# A helical minibinder against a Pedobacter anti-sigma regulatory factor

The starting design is a 77-residue minibinder that lays two helices against its target, an anti-sigma regulatory factor from Pedobacter. All structures and outcomes here are computed predictions, not measurements.

Target sequence: MNHLPISIPIEIPETADGLYQVSSSVLEKLRSYGVHNAGLLRKVRLVLIEMATNFLKHVTDARARMLVTLDVEQLTICKTYTGSPLRFFCEEAGFPFPAGTTELHISFGKNNNHLIAVQGPYSFRFLNPLVDETSIELLPESYGLSIITHASERFVYAYEPQTHRNEFMAVLNITGS

Starting binder: MKKTEKERERKREREEDMKFLKRALKFLKKALEKRQRAMKANGDDDEKEKKYIKLLKYKIKEIEELLEEAEEEMEEQ

Predicted complex (target, then binder):
Amino acid sequence: MNHLPISIPIEIPETADGLYQVSSSVLEKLRSYGVHNAGLLRKVRLVLIEMATNFLKHVTDARARMLVTLDVEQLTICKTYTGSPLRFFCEEAGFPFPAGTTELHISFGKNNNHLIAVQGPYSFRFLNPLVDETSIELLPESYGLSIITHASERFVYAYEPQTHRNEFMAVLNITGS
Amino acid sequence: MKKTEKERERKREREEDMKFLKRALKFLKKALEKRQRAMKANGDDDEKEKKYIKLLKYKIKEIEELLEEAEEEMEEQ
């Protein structure tokens, strides 16, 4: 009973059938540790699906790994891989972000625009997707970032220059849901 | 008084979640249609593209299930 936090490592499957099996297994394990809120479990399933699929096609994330961590008040879903830092277009700044930078608008391509809050020279939090309601060129390859941002309490990207480690982390609150 | 305000906020949040999911579903369905047409026009021997199409179909199915579950929750109140 008092065995928190727990971690559930995930090898990212290459097929939809494998993804279904992994997400179902993760959800069942979370239930066995007392996570029963249907709304939370649906958000977890949504985030798992989006993180396990390559939501940025131009990022080489071979051998990416995922980890689900369940703690008392929070559930986190992380995707990590080794490679170049995330590439985006921003008129005002790029990595490393200058000191004092707070909020930026970045783009991963047409109709894939995001407001972010800078957390450090190589780190930011996704705030709200800048999805224009009238966006007609609907290429959803990168829409997964918007889905994760909506489903989670906090969604953060961080890059470690010395190790070339990239991390996407979604945090979901367990209490009050 | 405070409970009533919290209940109104939760209802708004669920309605916004459903609206977002419906919008996401619309986008994914259009993306699926576009990719299927492109594969048909350019030949359909690309195994990577076949995998992406199958994953899009899976995502669409999952979001449809999430919407159905959320609708059932609203009716149970």

Binder helix 1 sets F20, A24 and F27 against a patch around target Y143 and I147, and its D17 hydrogen-bonds to target H150. Helix 2 rests L55 and Y58 near target A16, with salt bridges from K59 to target E50 and from E62 to target R45. Each step alters the baseline, the best design so far. Substitutions are always in the binder, and target residues are labelled as such.

## Along helix 2

Step 1. Once L21→V, E62→I and E69→Y are made, the predicted interaction with the target is undermined. Positions 62 and 69 still lie against target R45 and R42, respectively, but their uncharged side chains cannot form the old salt bridges. V21 also loses a marginal contact with target L46. Any of these changes could contribute.

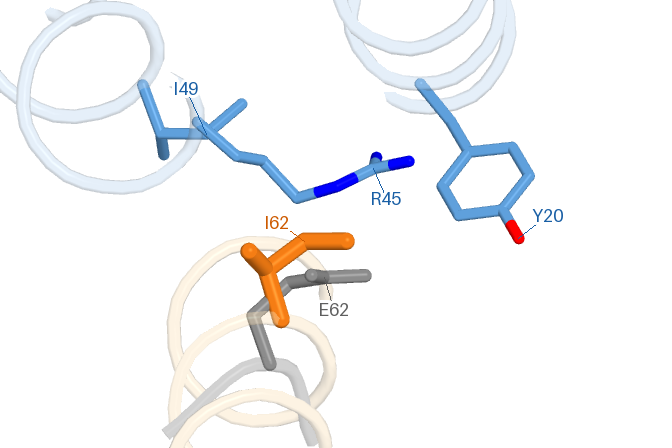
E62→I beside target Y20, R45 and I49, with the old side chain gray, the new one orange and target residues blue. Only one of the repeated predictions is pictured each time, with dashes for its possible hydrogen bonds; the text follows the consensus of the predictions, so the two can differ.

Step 2. For the binder carrying K34→R, E47→P and E62→A, predicted association is favored, and this becomes the baseline. A62 gives up the bridge to target R45 and sits against target L46, while binder K51 gains a hydrogen bond to the backbone of target E14. R34 and P47 make no lasting contact. The bridge is evidently dispensable here, and alanine may let the helix settle closer, though its effect is not isolated.

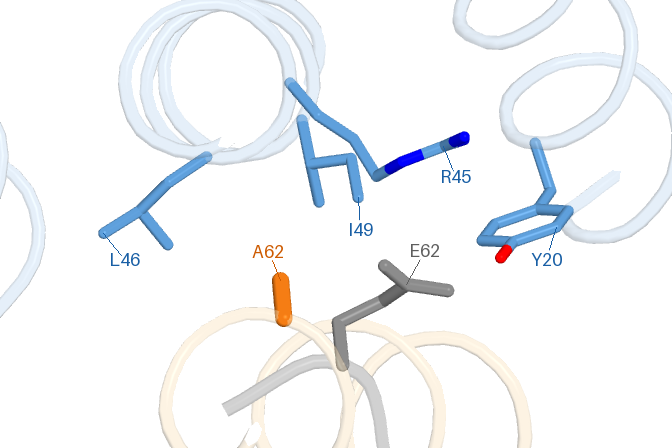
E62→A with target Y20, R45, L46 and I49.

Step 3. Provided Y58→F is present, the binder's hold is predicted to loosen. The ring still finds nonpolar partners, but without its hydroxyl it cannot hydrogen-bond to target D17. Binder K54 loses its salt bridge to that same aspartate, suggesting that the tyrosine helps organize this corner.

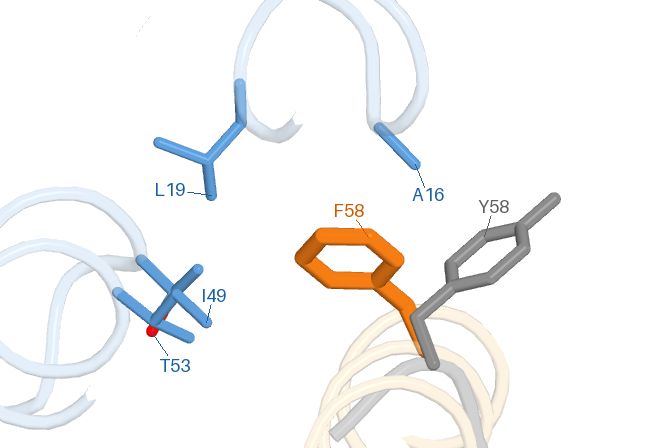
Y58→F near target A16, L19, I49 and T53, with the old binder overlaid on the new pose.

## Helix 1 and the opposite anchor at position 58

Step 4. Once A24→S and I63→L are made, the modelled interaction is weakened. Serine trades packing against target Y143 and I147 for a hydrogen bond to that tyrosine, and L63 only grazes target L46. The binder shifts, and its F20 leaves target S146. The new bond apparently does not repay the lost packing.

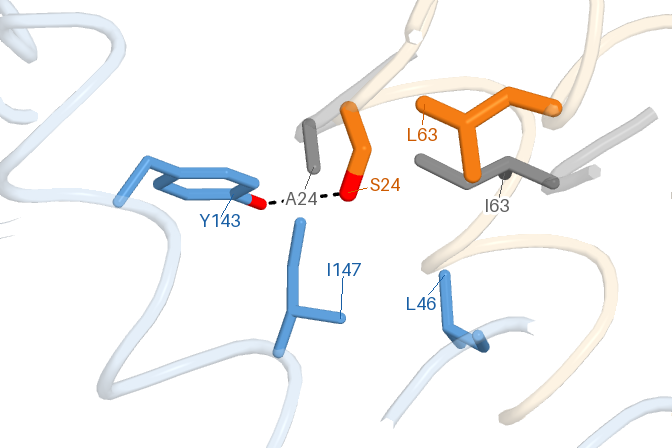
A24→S and I63→L with target L46, Y143 and I147.

Step 5. With R35→K, predicted association is favored over the baseline, and the lysine is kept. Neither side chain has a stable target partner, and binder F27 actually loses contact with target I136 and E137. The contacts do not explain this gain.

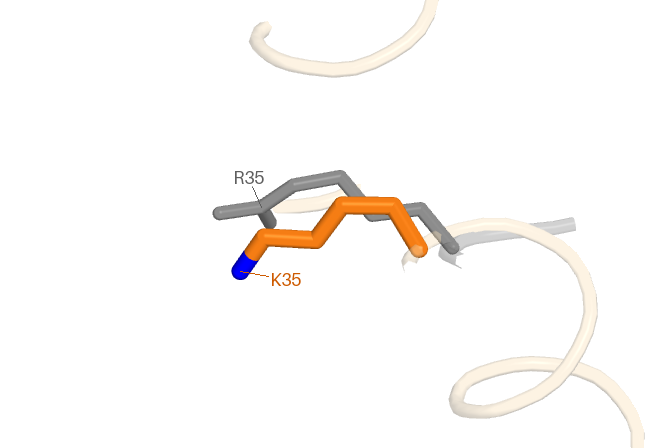
R35→K, with no target residue near enough to draw.

Step 6. With Y58→F on this new baseline, the predicted hold loosens sharply. The hydrogen bond to target D17 disappears again, the pose moves, and binder K54 and L55 both leave target A16. The hydroxyl seems to position a whole stretch of helix.

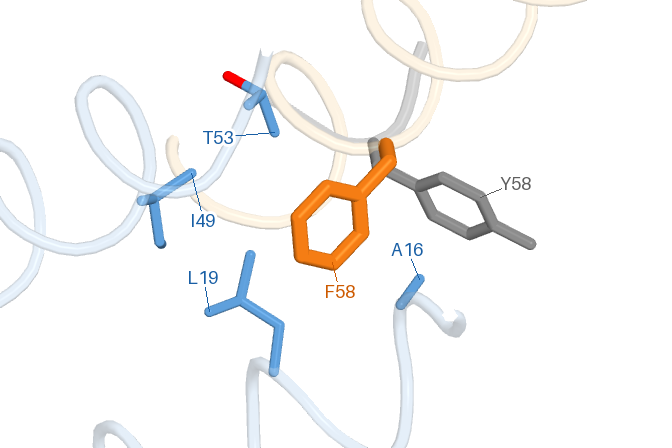
Y58→F by target A16, L19, I49 and T53, with the old binder superimposed on the new pose.

Step 7. Once L28→Y and A31→D are made, the computed interaction is undermined. Both original residues rest on target P140. Y28 instead reaches target I147 and hydrogen-bonds to target E50, while charged D31 hardly meets the proline. The binder moves, and its D17 loses the bond to target H150, so the new contacts come at the expense of established ones.

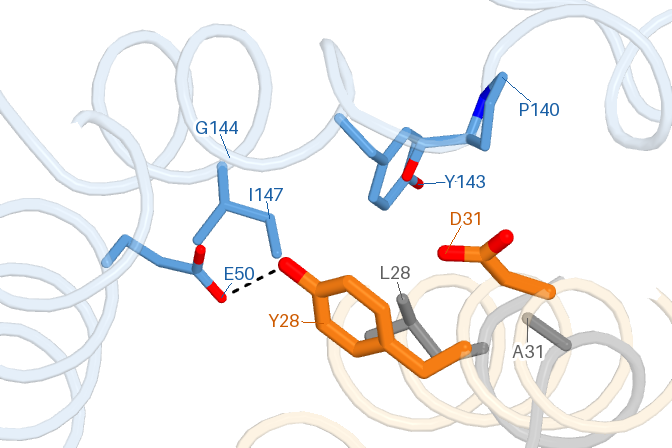
L28→Y and A31→D among target E50, P140, Y143, G144 and I147.

Step 8. For the binder carrying A24→V, predicted association is strongly disfavored. Valine keeps target I147 but loses target Y143, and binder F27 comes off target L138. A branched side chain probably props the helix away from a surface that alanine fits closely.

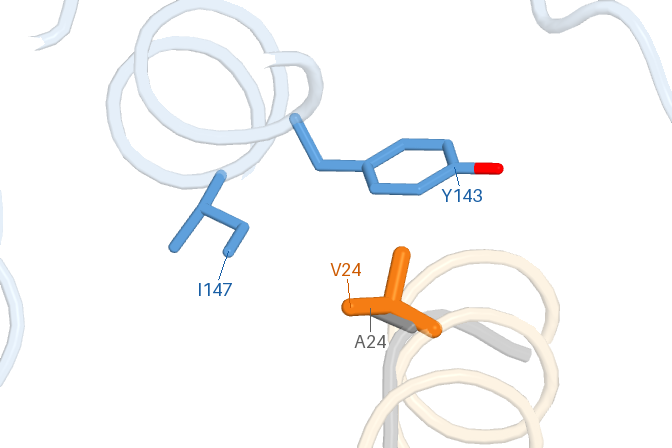
A24→V against target Y143 and I147.

## Polar anchors and their neighbours

Step 9. Provided R10→Y, D17→H and Y58→F are present, the hold is expected to loosen greatly. No reliable pose emerges, so new contacts cannot be read. The substitutions remove the groups that bond binder D17 to target H150 and binder Y58 to target D17, plausibly disturbing both helices at once.

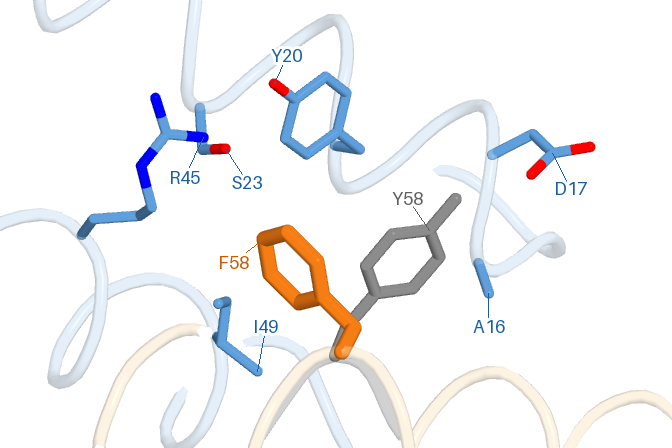
Y58→F with target A16, D17, Y20, S23, R45 and I49.

Step 10. Once E13→L and L55→F are made, the predicted interaction is strengthened, and both enter the baseline. F55 retains target A16 and T53 and extends to target T15 and L19, as a broad ring can. L13 lies against target K43, where the glutamate had no regular partner. Either addition could supply the gain.

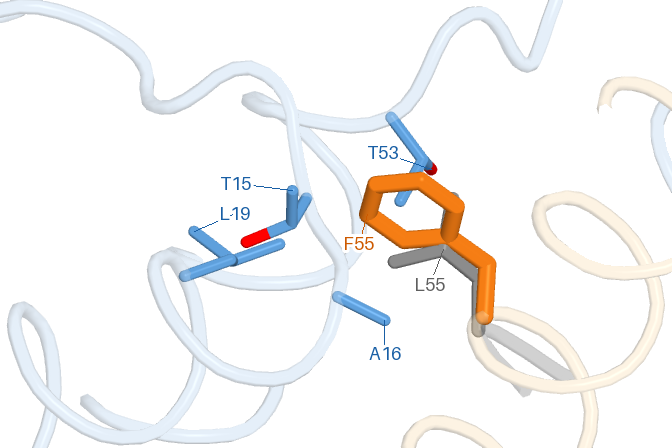
L55→F amid target T15, A16, L19 and T53.

Step 11. For the binder carrying R12→E, E16→N and K61→L, predicted association is on par with the baseline, which stays in place. N16 hydrogen-bonds to the backbone of target P129 and V131, E12 loses a faint contact with target K43, and position 61 still just brushes target Y20. Extra hydrogen bonds need not bring a net benefit, perhaps because they replace bonds to water.

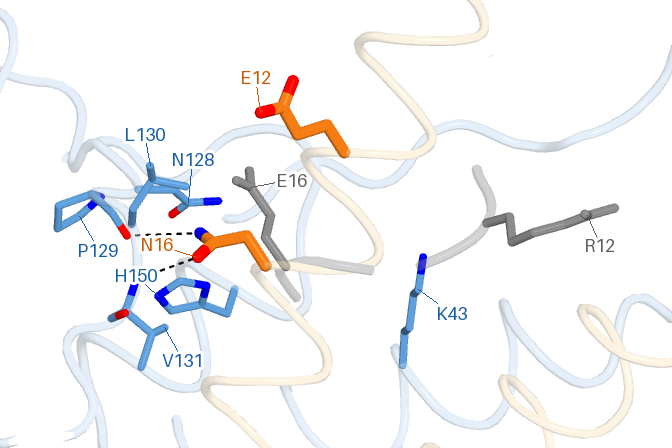
E16→N and R12→E with target K43, N128, P129, L130, V131 and H150.

Step 12. Provided D17→Y, A24→W and K59→R are present, the predicted hold loosens drastically. The model cannot place this binder with confidence. Tryptophan is probably too large for the space by target Y143, and the residues that engaged target H150 and E50 are replaced too, so the cause is unresolved.

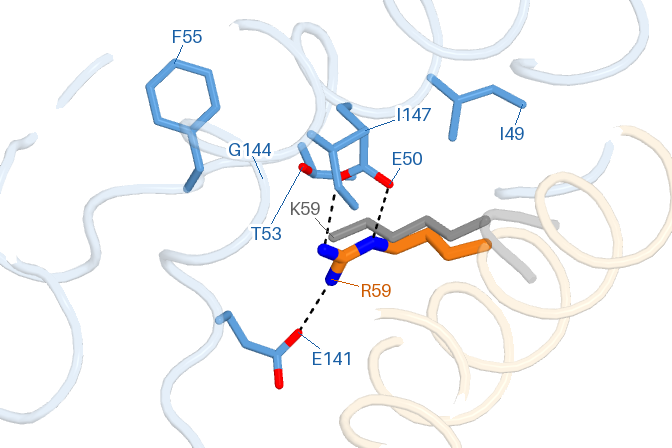
K59→R among target I49, E50, T53, F55, E141, G144 and I147.

Step 13. Once A31→D and Y58→F are made, the modelled interaction is weakened. D31 loses a light touch on target P140. F58 leaves target A16 and D17 for target L19, R45 and I49. As with the earlier phenylalanine, other packing does not seem to replace the hydroxyl's bond, although D31 may share the cost.

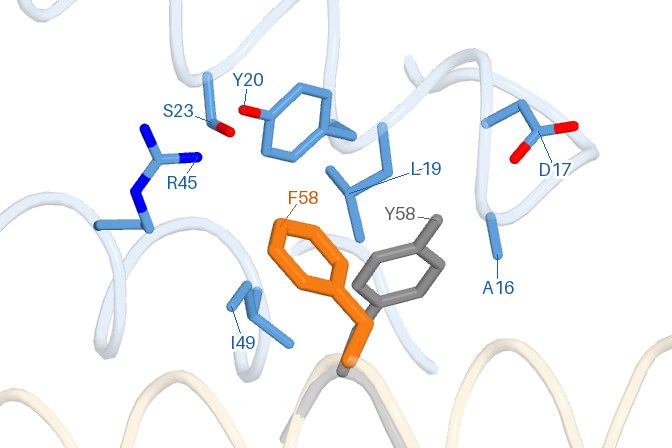
Y58→F surrounded by target A16, D17, L19, Y20, S23, R45 and I49.

Step 14. For the binder carrying K54→E, predicted association is heavily disfavored. The lysine lies on target A16 and forms a salt bridge with target D17. Glutamate breaks that bridge and likely repels the aspartate. Farther along the helix, binder A62 loses target L46 and binder E65 loses target R42.

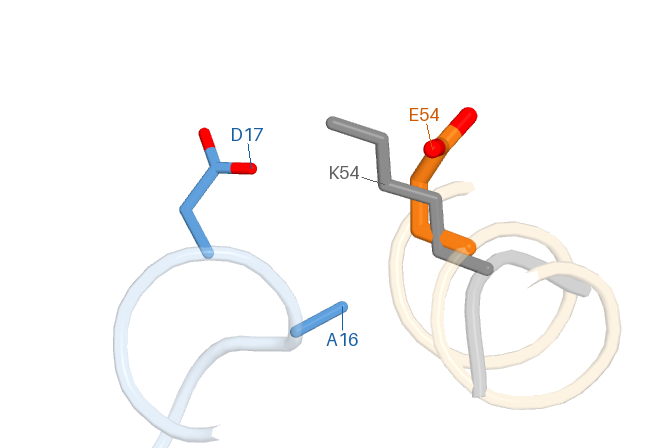
K54→E beside target A16 and D17.

## The hydrophobic contacts of both helices

Step 15. Provided K30→V and L66→F are present, the computed hold loosens markedly. V30 gains target L138, and F66 keeps leucine's partners, target R42 and K43. However, binder A62 leaves target L46, and binder F27 leaves target L139 and P140. The bulkier ring may lift helix 2, though it is not tested alone.

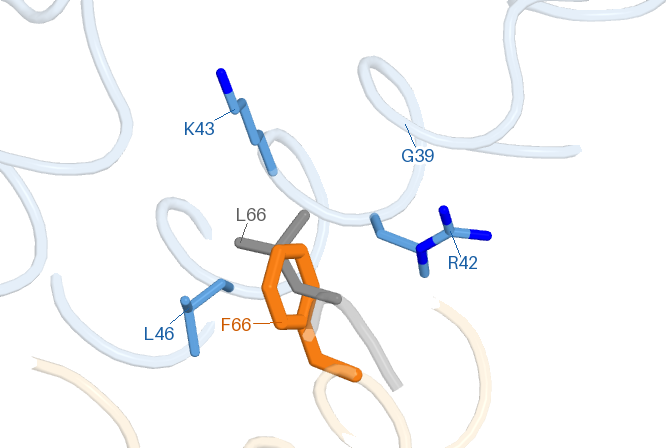
L66→F near target G39, R42, K43 and L46.

Step 16. Once R8→T, F27→I and E69→G are made, the predicted interaction is strengthened, and all three carry forward. I27 keeps target L138 and Y143 while releasing target L139 and P140, and binder R23 gains a hydrogen bond to the backbone of target E133. T8 has no settled contact, and G69 only skims target R42. The smaller residue at 27 may seat helix 1 better, but the credit cannot be assigned.

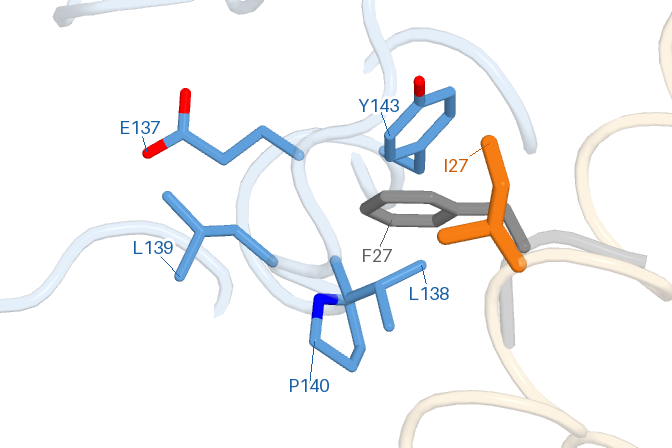
F27→I along target E137, L138, L139, P140 and Y143.

Step 17. For the binder carrying L21→F and A62→M, predicted association is disfavored. Both reach farther, F21 adding target L46, H150 and A151, and M62 adding target R45 and I49. Yet binder R23 loses its backbone bond, A24 comes off target I147, and L66 comes off target R42. The added bulk may hold neighbouring residues away.

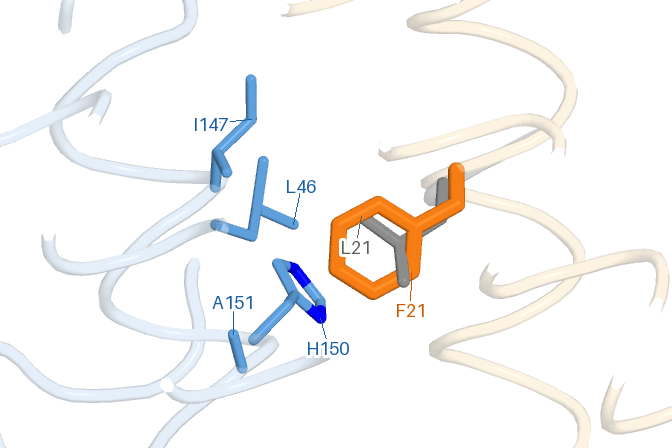
L21→F with target L46, I147, H150 and A151.

Step 18. Provided F55→I, L66→F and E73→D are present, the hold is predicted to loosen. I55 reaches only target A16 and T53, giving up target T15 and L19, and binder R23 again loses its backbone bond. F66 finds no new partner, and D73 stays peripheral. This fits an advantage for the ring at 55 without proving it.

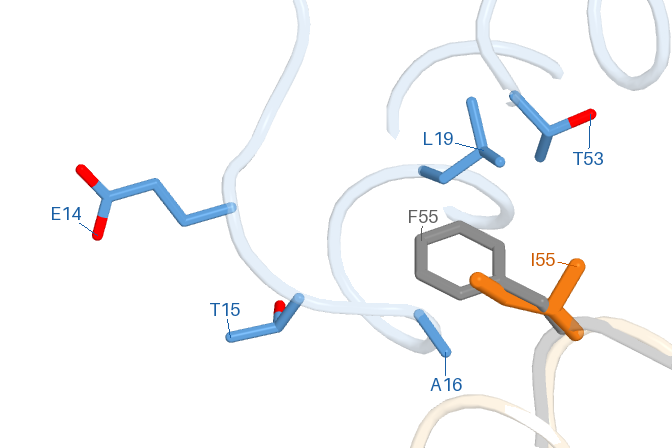
F55→I beside target E14, T15, A16, L19 and T53.

## The assembled interface

The best design comes from step 16 and carries R8→T, E13→L, F27→I, K34→R, R35→K, E47→P, L55→F, E62→A and E69→G. Its interface is modelled with confidence, and it is predicted to bind far better than the starting design.

Final binder: MKKTEKETERKRLREEDMKFLKRALKILKKALERKQRAMKANGDDDPKEKKYIKFLKYKIKAIEELLEGAEEEMEEQ

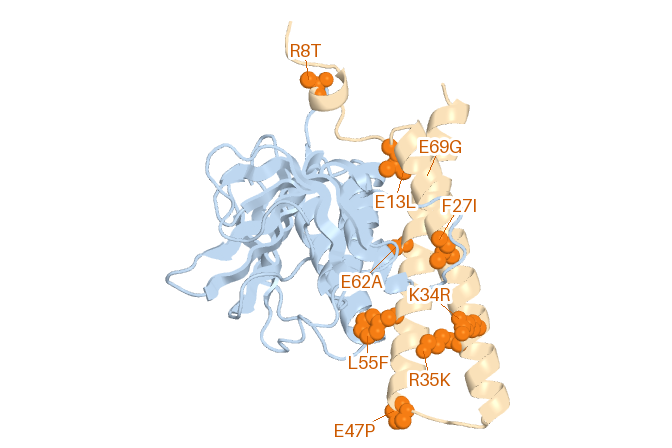
The final complex, with the target pale blue, the binder pale orange and side chains that differ from the start as orange spheres.

## What this target wants

The predictions favor a close nonpolar fit from binder helix 1, with F20, a small A24 and I27 covering the patch around target L138, Y143 and I147, and L28 and A31 on target P140. On helix 2 they favor an aromatic F55 by target A16 and L19, a small A62 on target L46, and L66 against target R42 and K43.

The clearest polar preferences are Y58 and a positive K54, both engaging target D17. The best design also keeps binder D17 on target H150 and binder K59 on target E50, although neither is tested alone.

Single substitutions argue against removing the hydroxyl at 58, reversing the charge at 54, or putting valine at 24. Combined substitutions suggest, less firmly, avoiding aspartate at 31 and extra bulk at 21, 62 or 66. In these predictions, a new contact seldom pays when it displaces the ones already there.